The target is RimM, a bacterial ribosome maturation factor. The site is a patch of strands and loops where hydrophobic side chains lie among aspartates, and the binder is a nanobody.

Target sequence: MRKQFLECGKIVTTQGIKGEVRVQPWCDSPDFLLGFDTLYLDGGRSSLEIERSRVQKNVVVFKFKGTETVEEAVTLRGKVLYLDRADVPMKEGEYFVQDLIGCTVLDADTGRDYGKIYDVRPTGANDVYYLKDAAGVERLVPAIPDVVLSRDLDVGIVTIRPLEGLFDDED

Starting nanobody: QLQLVESGGGLVQAGGSLRLSCTASGSSGLMGWFRQGPGKEREFVAVIVIKGGNTYYVDSVKGRFTISRDNAKNTLYLQMNSLKSEDTAVYYCAAKDSGASDERYWGKGTRVTVSS

Computed backbone of the complex, before any changes:
């Protein structure tokens, strides 16, 4: 089951004297966080309404309603921010990396189970899925269209067609 | 195009059992069950991968529900045992093409009510 609230960044320090905070985003682009009116704390248990936001180099600077002074802003330092999945319109084919963790990877042609995704790491050209099966065998799968054919995240199944020689254990 | 017809829903007491059926009009790569409880979003329950026969379940039904398929009758089953009030929902049969398609086909649903 997909989480309703997803981690999207961490408040790392204050900005100025009027209650702004600097947030390290945990997404591919800081611009993504500019599209929200509300973010959340404590796994979604409390909310923060956004008065204004801007990207500053690699961080997003937020002013939250009700946080008006540097003293108030300091109380937020170190907290993890969450977004509500319902606030994010997803285009066809778009997905959160967090939704891939725990998915079972199956061969498109044979139905063979290659294990579960436990990590997703970027490279310059594409992401790589890190898999581990029940026997502890690890496999790496490049997330390119020729290899990853589908991602059924409602069910937790990713379907692949590995290129010849992709895995050392020879199928 | 792919048509799915569910049956087998009804009223059952907590701790009881019920078997749902779904007849499909064509072939698919994945078939499964979703459910929608009162005031809730539709959620995954169980799936069977047609090629290979692997089955997967949401944690809340593991050990109580069993998904299976009769290839000769092109019929999908969900055996539901040890039913609880939280299992009350409209149960939908669902199927996906075996290819890279994201399109999922849905039946009309069959209602299961678990009392007491």
């Amino acid at each position: 089951m997909r989480k309703q609230f997803l981690e999207c960044g961490k408040i790392v320090t204050t900005q100025g004297i009027k209650g702004e905070v600097r947030v390290q985003p945990w997404c591919d682009s800081p611009d993504f966080l500019l599209g929200f009116d509300t973010l959340y704390l404590d796994g979604g248990r409390s909310s923060l309404e956004i008065e204004r936001s801007r990207v500053q180099k690699n961080v997003v600077v937020f002013k939250f309603k009700g946080t008006e002074t540097v003293e108030e802003a300091v109380t937020l330092r170190g907290k993890v921010l969450y977004l509500d999945r319902a606030d994010v319109p997803m285009k066809e084919g778009e997905y959160f990396v967090q939704d891939l963790i725990g998915c079972t990877v199956l061969d498109a042609d044979t139905g063979r189970d290659y294990g579960k995704i436990y990590d997703v790491r970027p490279t310059g050209a594409n992401d790589v899925y890190y898999l581990k099966d029940a026997a502890g065998v690890e496999r790496l799968v490049p997330a390119i269209p020729d290899v990853v054919l589908s991602r059924d995240l409602d069910v937790g199944i990713v379907t692949i067609r590995p290129l010849e020689g992709l895995f050392d254990d020879e199928d | 195009q792919l048509q799915l017809v569910e049956s087998g829903g009804g009223l059952v007491q907590a701790g009881g059992s019920l078997r749902l059926s779904c007849t499909a009009s064509g072939s698919s790569g994945l078939m499964g069950w979703f459910r929608q409880g009162p005031g809730k979003e539709r959620e995954f329950v169980a799936v069977i991968v047609i090629k290979g026969g692997n089955t997967y379940y949401v944690d809340s039904v593991k050990g109580r529900f069993t998904i299976s398929r009769d290839n000769a009758k092109n019929t999908l089953y969900l055996q539901m045992n040890s039913l609880k009030s939280e299992d009350t929902a409209v149960y939908y049969c669902a199927a996906k093409d075996s290819g890279a398609s994201d399109e999922r086909y849905w039946g009309k649903g069959t209602r299961v009510t678990v009392s007491s």

Nothing here is measured: all structures and binding effects are computed. Residues are numbered sequentially along each chain, not by an antibody scheme.

Problem: The first mutant combines L30F in CDR1 with D102F in CDR3. Leu30 grazes target Asp152 and Ile157, while Asp102 has no stable partner. What is the expected affinity change?

Solution: A decrease. The mutant cannot be placed reliably on the target, and neither phenylalanine can be blamed separately.

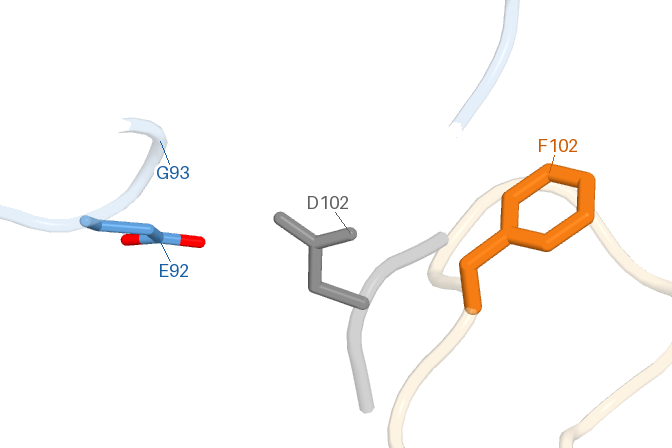
D102F is overlaid on the parent pose near target Glu92 and Gly93, with the old side chain gray, the new one orange and target residues blue. The close-ups each come from a single predicted structure, whose polar contacts are dashed; a bond that most other predictions lack is treated as absent in the text.

Problem: D102Y alone replaces the same unpartnered aspartate with tyrosine. Is it a predicted upgrade?

Solution: No, a downgrade, with no dependable pose. The loop may tolerate an aromatic ring poorly, or it may need the carboxylate.

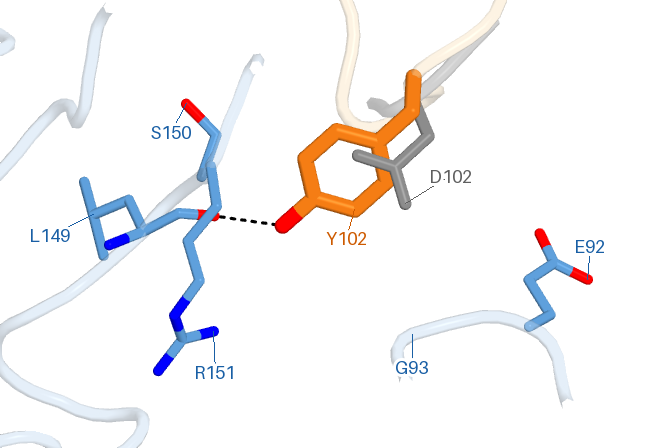
D102Y is shown near target Glu92, Leu149, Ser150 and Arg151.

Problem: D102N keeps that aspartate's size but removes its charge. Will it let the modelled binder engage the target more strongly?

Solution: No, less strongly, and the pose is again uncertain. Bulk cannot explain every result here, so the carboxylate itself may matter. The starting design remains the parent sequence.

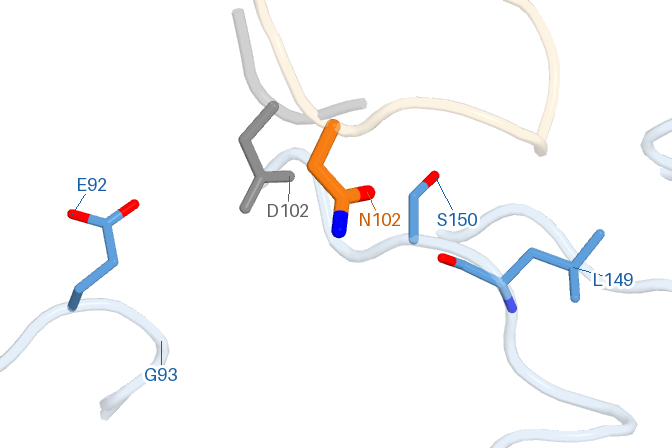
D102N is shown near target Glu92, Leu149 and Ser150.

Problem: I50T and G52N alter two CDR2 residues that make no lasting target contact. Is this a gain-of-affinity pair?

Solution: Yes, predicted affinity improves, and this becomes the parent sequence. Asn52 hydrogen-bonds to the backbone of target Gly111, while Thr50 stays unengaged. Elsewhere, binder Val58 meets target Met1, and binder Asp102 and the Gly99 backbone bond to target Ser150 and Thr159, respectively, though some other packing is lost. The asparagine's bond plausibly helps, but neither mutation is tested alone.

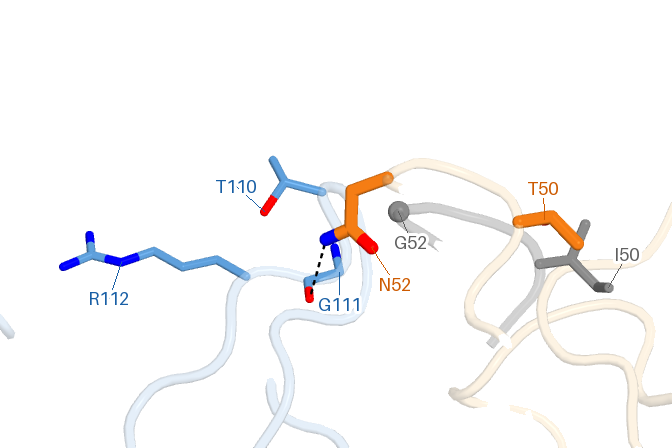
I50T and G52N are shown with target Thr110, Gly111 and Arg112.

Problem: K96N replaces the CDR3 lysine that forms a salt bridge with target Asp152. What is the expected affinity change?

Solution: A large decrease, leaving no trustworthy pose. A short, neutral amide probably cannot replace a positive charge reaching toward this acidic patch.

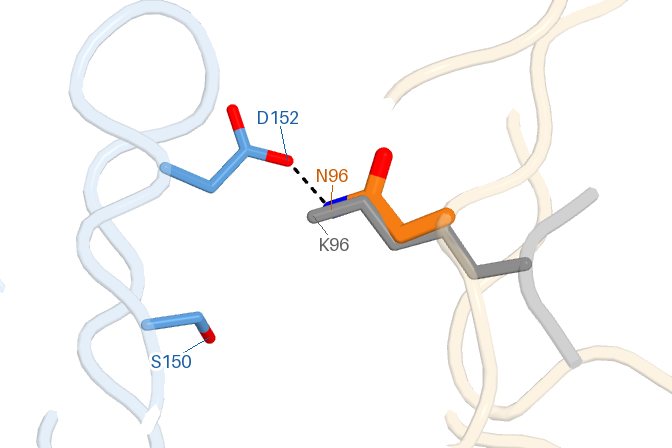
K96N is shown with target Ser150 and Asp152.

Problem: S101T adds a methyl group to a CDR3 serine that only brushes target Ser150. Is it a predicted upgrade?

Solution: No, a downgrade. Thr101 finds no steady contact, and the hydrogen bonds from binder Gly99 and Asp102 disappear. Branching may shift the loop in this parent sequence.

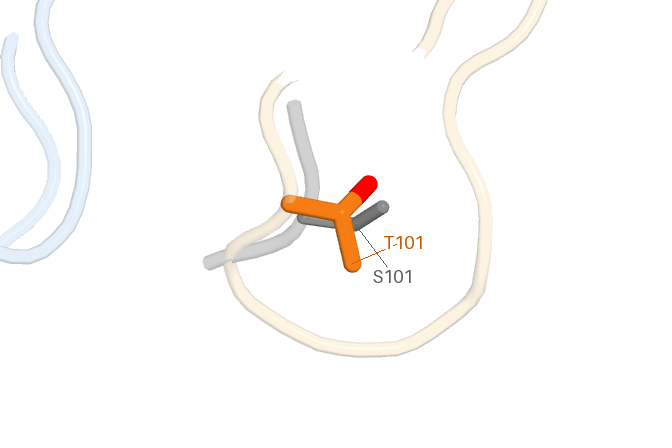
S101T is shown with no target residue close enough to draw.

Problem: V47I enlarges a framework valine resting against target Val155. Will it let the modelled binder engage more strongly?

Solution: No, far less strongly, and no reliable pose emerges. Both residues are hydrophobic, so the likely trouble is a lack of room for the extra carbon.

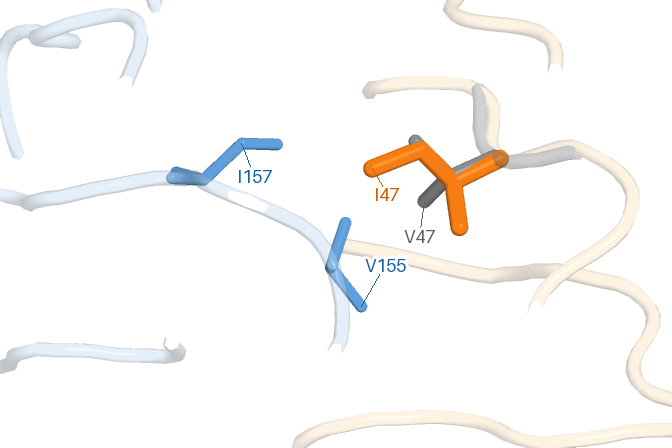
V47I is overlaid on the parent pose beside target Val155 and Ile157.

Problem: K51I replaces a CDR2 lysine that lies against target Asp109 and Thr110 and hydrogen-bonds to the Asp109 backbone. Is it a gain-of-affinity mutation?

Solution: Yes, computed affinity improves, and K51I joins the parent sequence. Ile51 keeps only the packing against Thr110, so the contacts do not explain the gain.

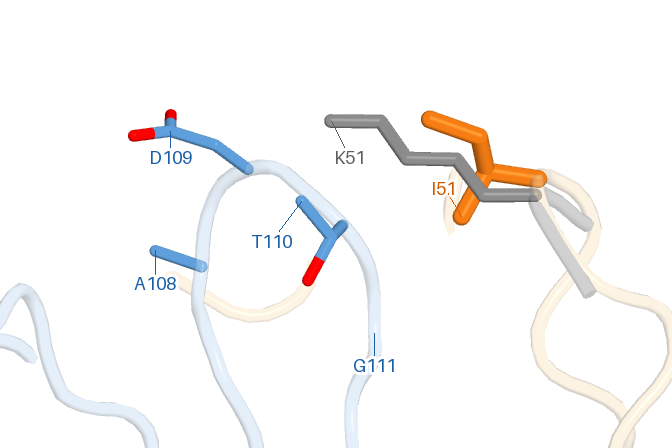
K51I is shown beside the target loop from Ala108 to Gly111.

Problem: G99L adds a side chain to a CDR3 glycine whose backbone hydrogen-bonds to target Thr159. What is the expected affinity change?

Solution: An increase, and the mutation is carried forward. Leu99 keeps that bond, adds a backbone bond to target Ser150 and nestles against target Leu106. It probably covers hydrophobic surface while making the loop less flexible.

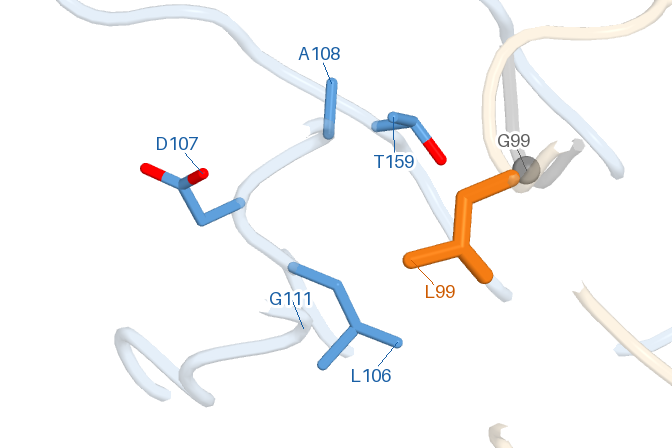
G99L is shown with target Leu106, Ala108 and Thr159.

Problem: L30V shortens the CDR1 leucine, which now just skims target Asp152. Is it a predicted upgrade?

Solution: No, more of a sidegrade, so the parent sequence stands. Val30 has no stable contact, while binder Leu99 gains packing against target Thr159. The glancing contact apparently contributes little.

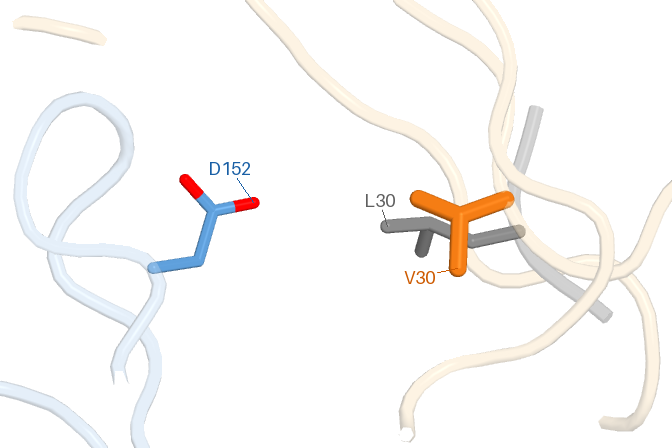
L30V is shown near target Asp152.

Problem: A100H puts a ring on a CDR3 alanine that touches target Leu149. Will it let the modelled binder engage more strongly?

Solution: No, about as strongly, and it is not kept. His100 touches target Ala108, Leu149 and Thr159. Binder Leu99 also gains packing against Thr159 but loses its backbone bonds to that residue and Ser150, so the changes may cancel.

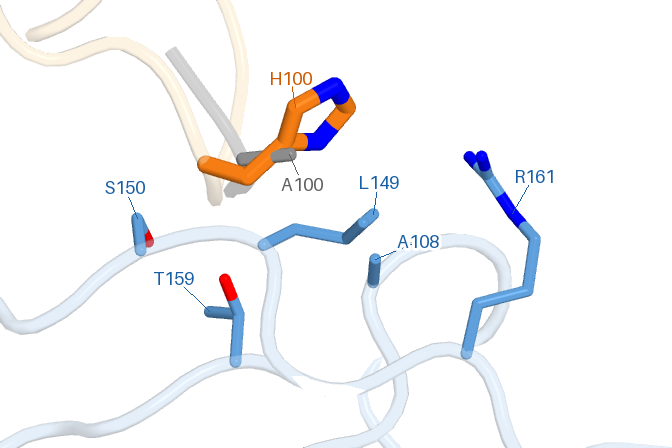
A100H is shown with target Ala108, Leu149 and Thr159.

Problem: K96L puts a hydrophobic residue in place of the lysine paired with target Asp152. Is it a gain-of-affinity mutation?

Solution: No, it reduces predicted affinity. Leu96 has no steady partner, and binder Phe44 and Ile51 lose touch with target Met1 and Thr110, although binder Leu99 reaches target Ala108. Both replacements for Lys96 remove its charge, pointing to the salt bridge as the likely common loss.

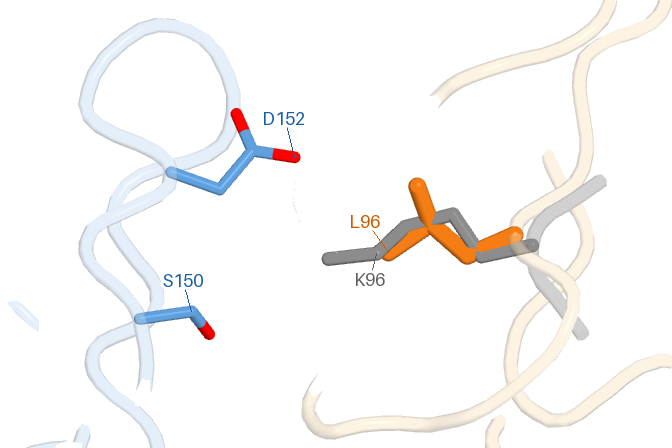
K96L is shown with target Ser150 and Asp152.

Problem: S101T returns in a parent sequence now carrying Ile51 and Leu99. Ser101 still only grazes target Ser150. What is the expected affinity change?

Solution: None to speak of, so serine stays. Thr101 also grazes Ser150, which trades its bond with binder Leu99 for one with binder Asp102, and Leu99 gains packing against target Thr159. This mutation's cost seems to depend on the surrounding sequence.

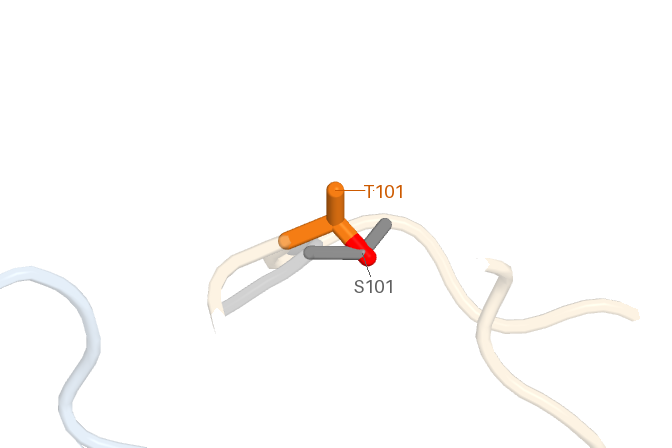
S101T is shown with no target residue within drawing range.

Problem: L99H and R104S come together in CDR3. Leu99 contacts target Leu106 and bonds through its backbone to Ser150 and Thr159, while Arg104 forms a salt bridge with target Asp152. Is the pair a predicted upgrade?

Solution: No, a large downgrade, without a credible pose. Losing a hydrophobic contact, a charge pair or both could be responsible, but this mutant cannot separate them.

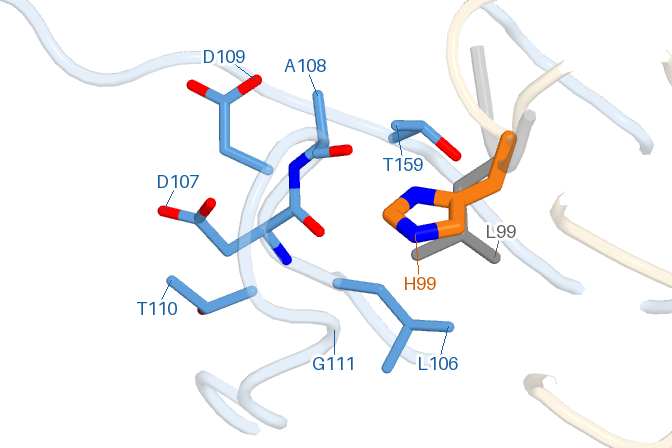
L99H is shown with target Leu106, Ala108 and Thr159.

Problem: A100S adds a hydroxyl to the alanine lying against target Leu149. Will it let the modelled binder engage more strongly?

Solution: No, about as strongly, so alanine stays. Ser100 touches target Thr159 instead, and binder Leu99 loses its bond to target Ser150. Together with A100H, this suggests a tolerant position.

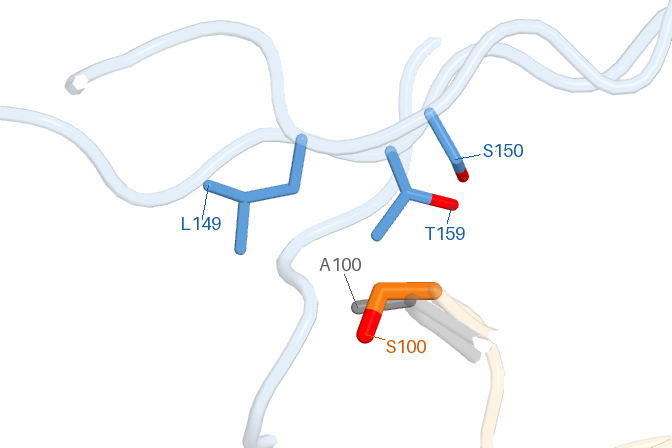
A100S is shown with target Leu149, Ser150 and Thr159.

Problem: Y56F removes the hydroxyl from a tyrosine flanking CDR2, which rests on target Thr104 and Leu106 and hydrogen-bonds to Asp113. Is it a gain-of-affinity mutation?

Solution: No, predicted affinity is essentially unchanged, and tyrosine stays. Phe56 loses the bond, keeps the packing and also reaches target Ile157. The ring probably matters more than the hydroxyl.

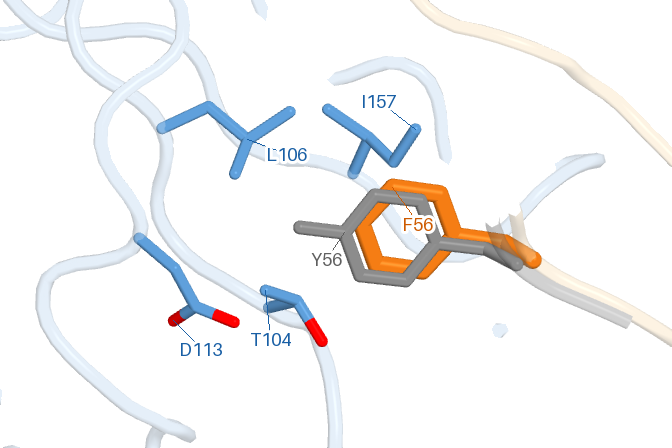
Y56F is shown with target Thr104, Leu106, Asp113 and Ile157.

The best design overall carries I50T, K51I, G52N and G99L. It is predicted to bind far better than the start, with moderate confidence in its modelled interface.

Final nanobody: QLQLVESGGGLVQAGGSLRLSCTASGSSGLMGWFRQGPGKEREFVAVIVTINGNTYYVDSVKGRFTISRDNAKNTLYLQMNSLKSEDTAVYYCAAKDSLASDERYWGKGTRVTVSS

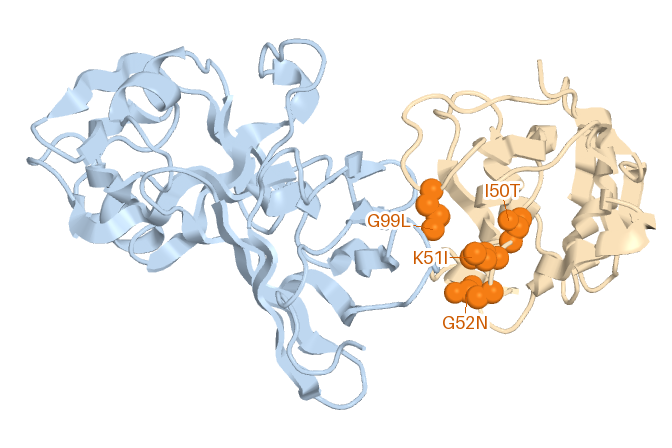
The final complex shows the target in pale blue and the binder in pale orange, with side chains that differ from the start as orange spheres.

The predictions favor positive side chains at binder positions 96 and 104, facing target Asp152, with the cleaner evidence for Lys96. They also favor hydrophobic cover: Leu99 and an aromatic ring at position 56 over target Leu106, while the unvaried Phe34 and Phe44 rest on target Val155. In CDR2, the preferred combination is Thr50, Ile51 and Asn52, with isoleucine against target Thr110 and asparagine bonding to the backbone of that loop.

Binder position 100 accepts histidine or serine, and position 30 accepts valine, without predicted benefit. Threonine at 101 is at best neutral. The predictions argue against neutralizing Lys96, enlarging Val47, replacing Leu99 and Arg104 together, or exchanging Asp102 for a neutral residue, even when it appears to touch nothing.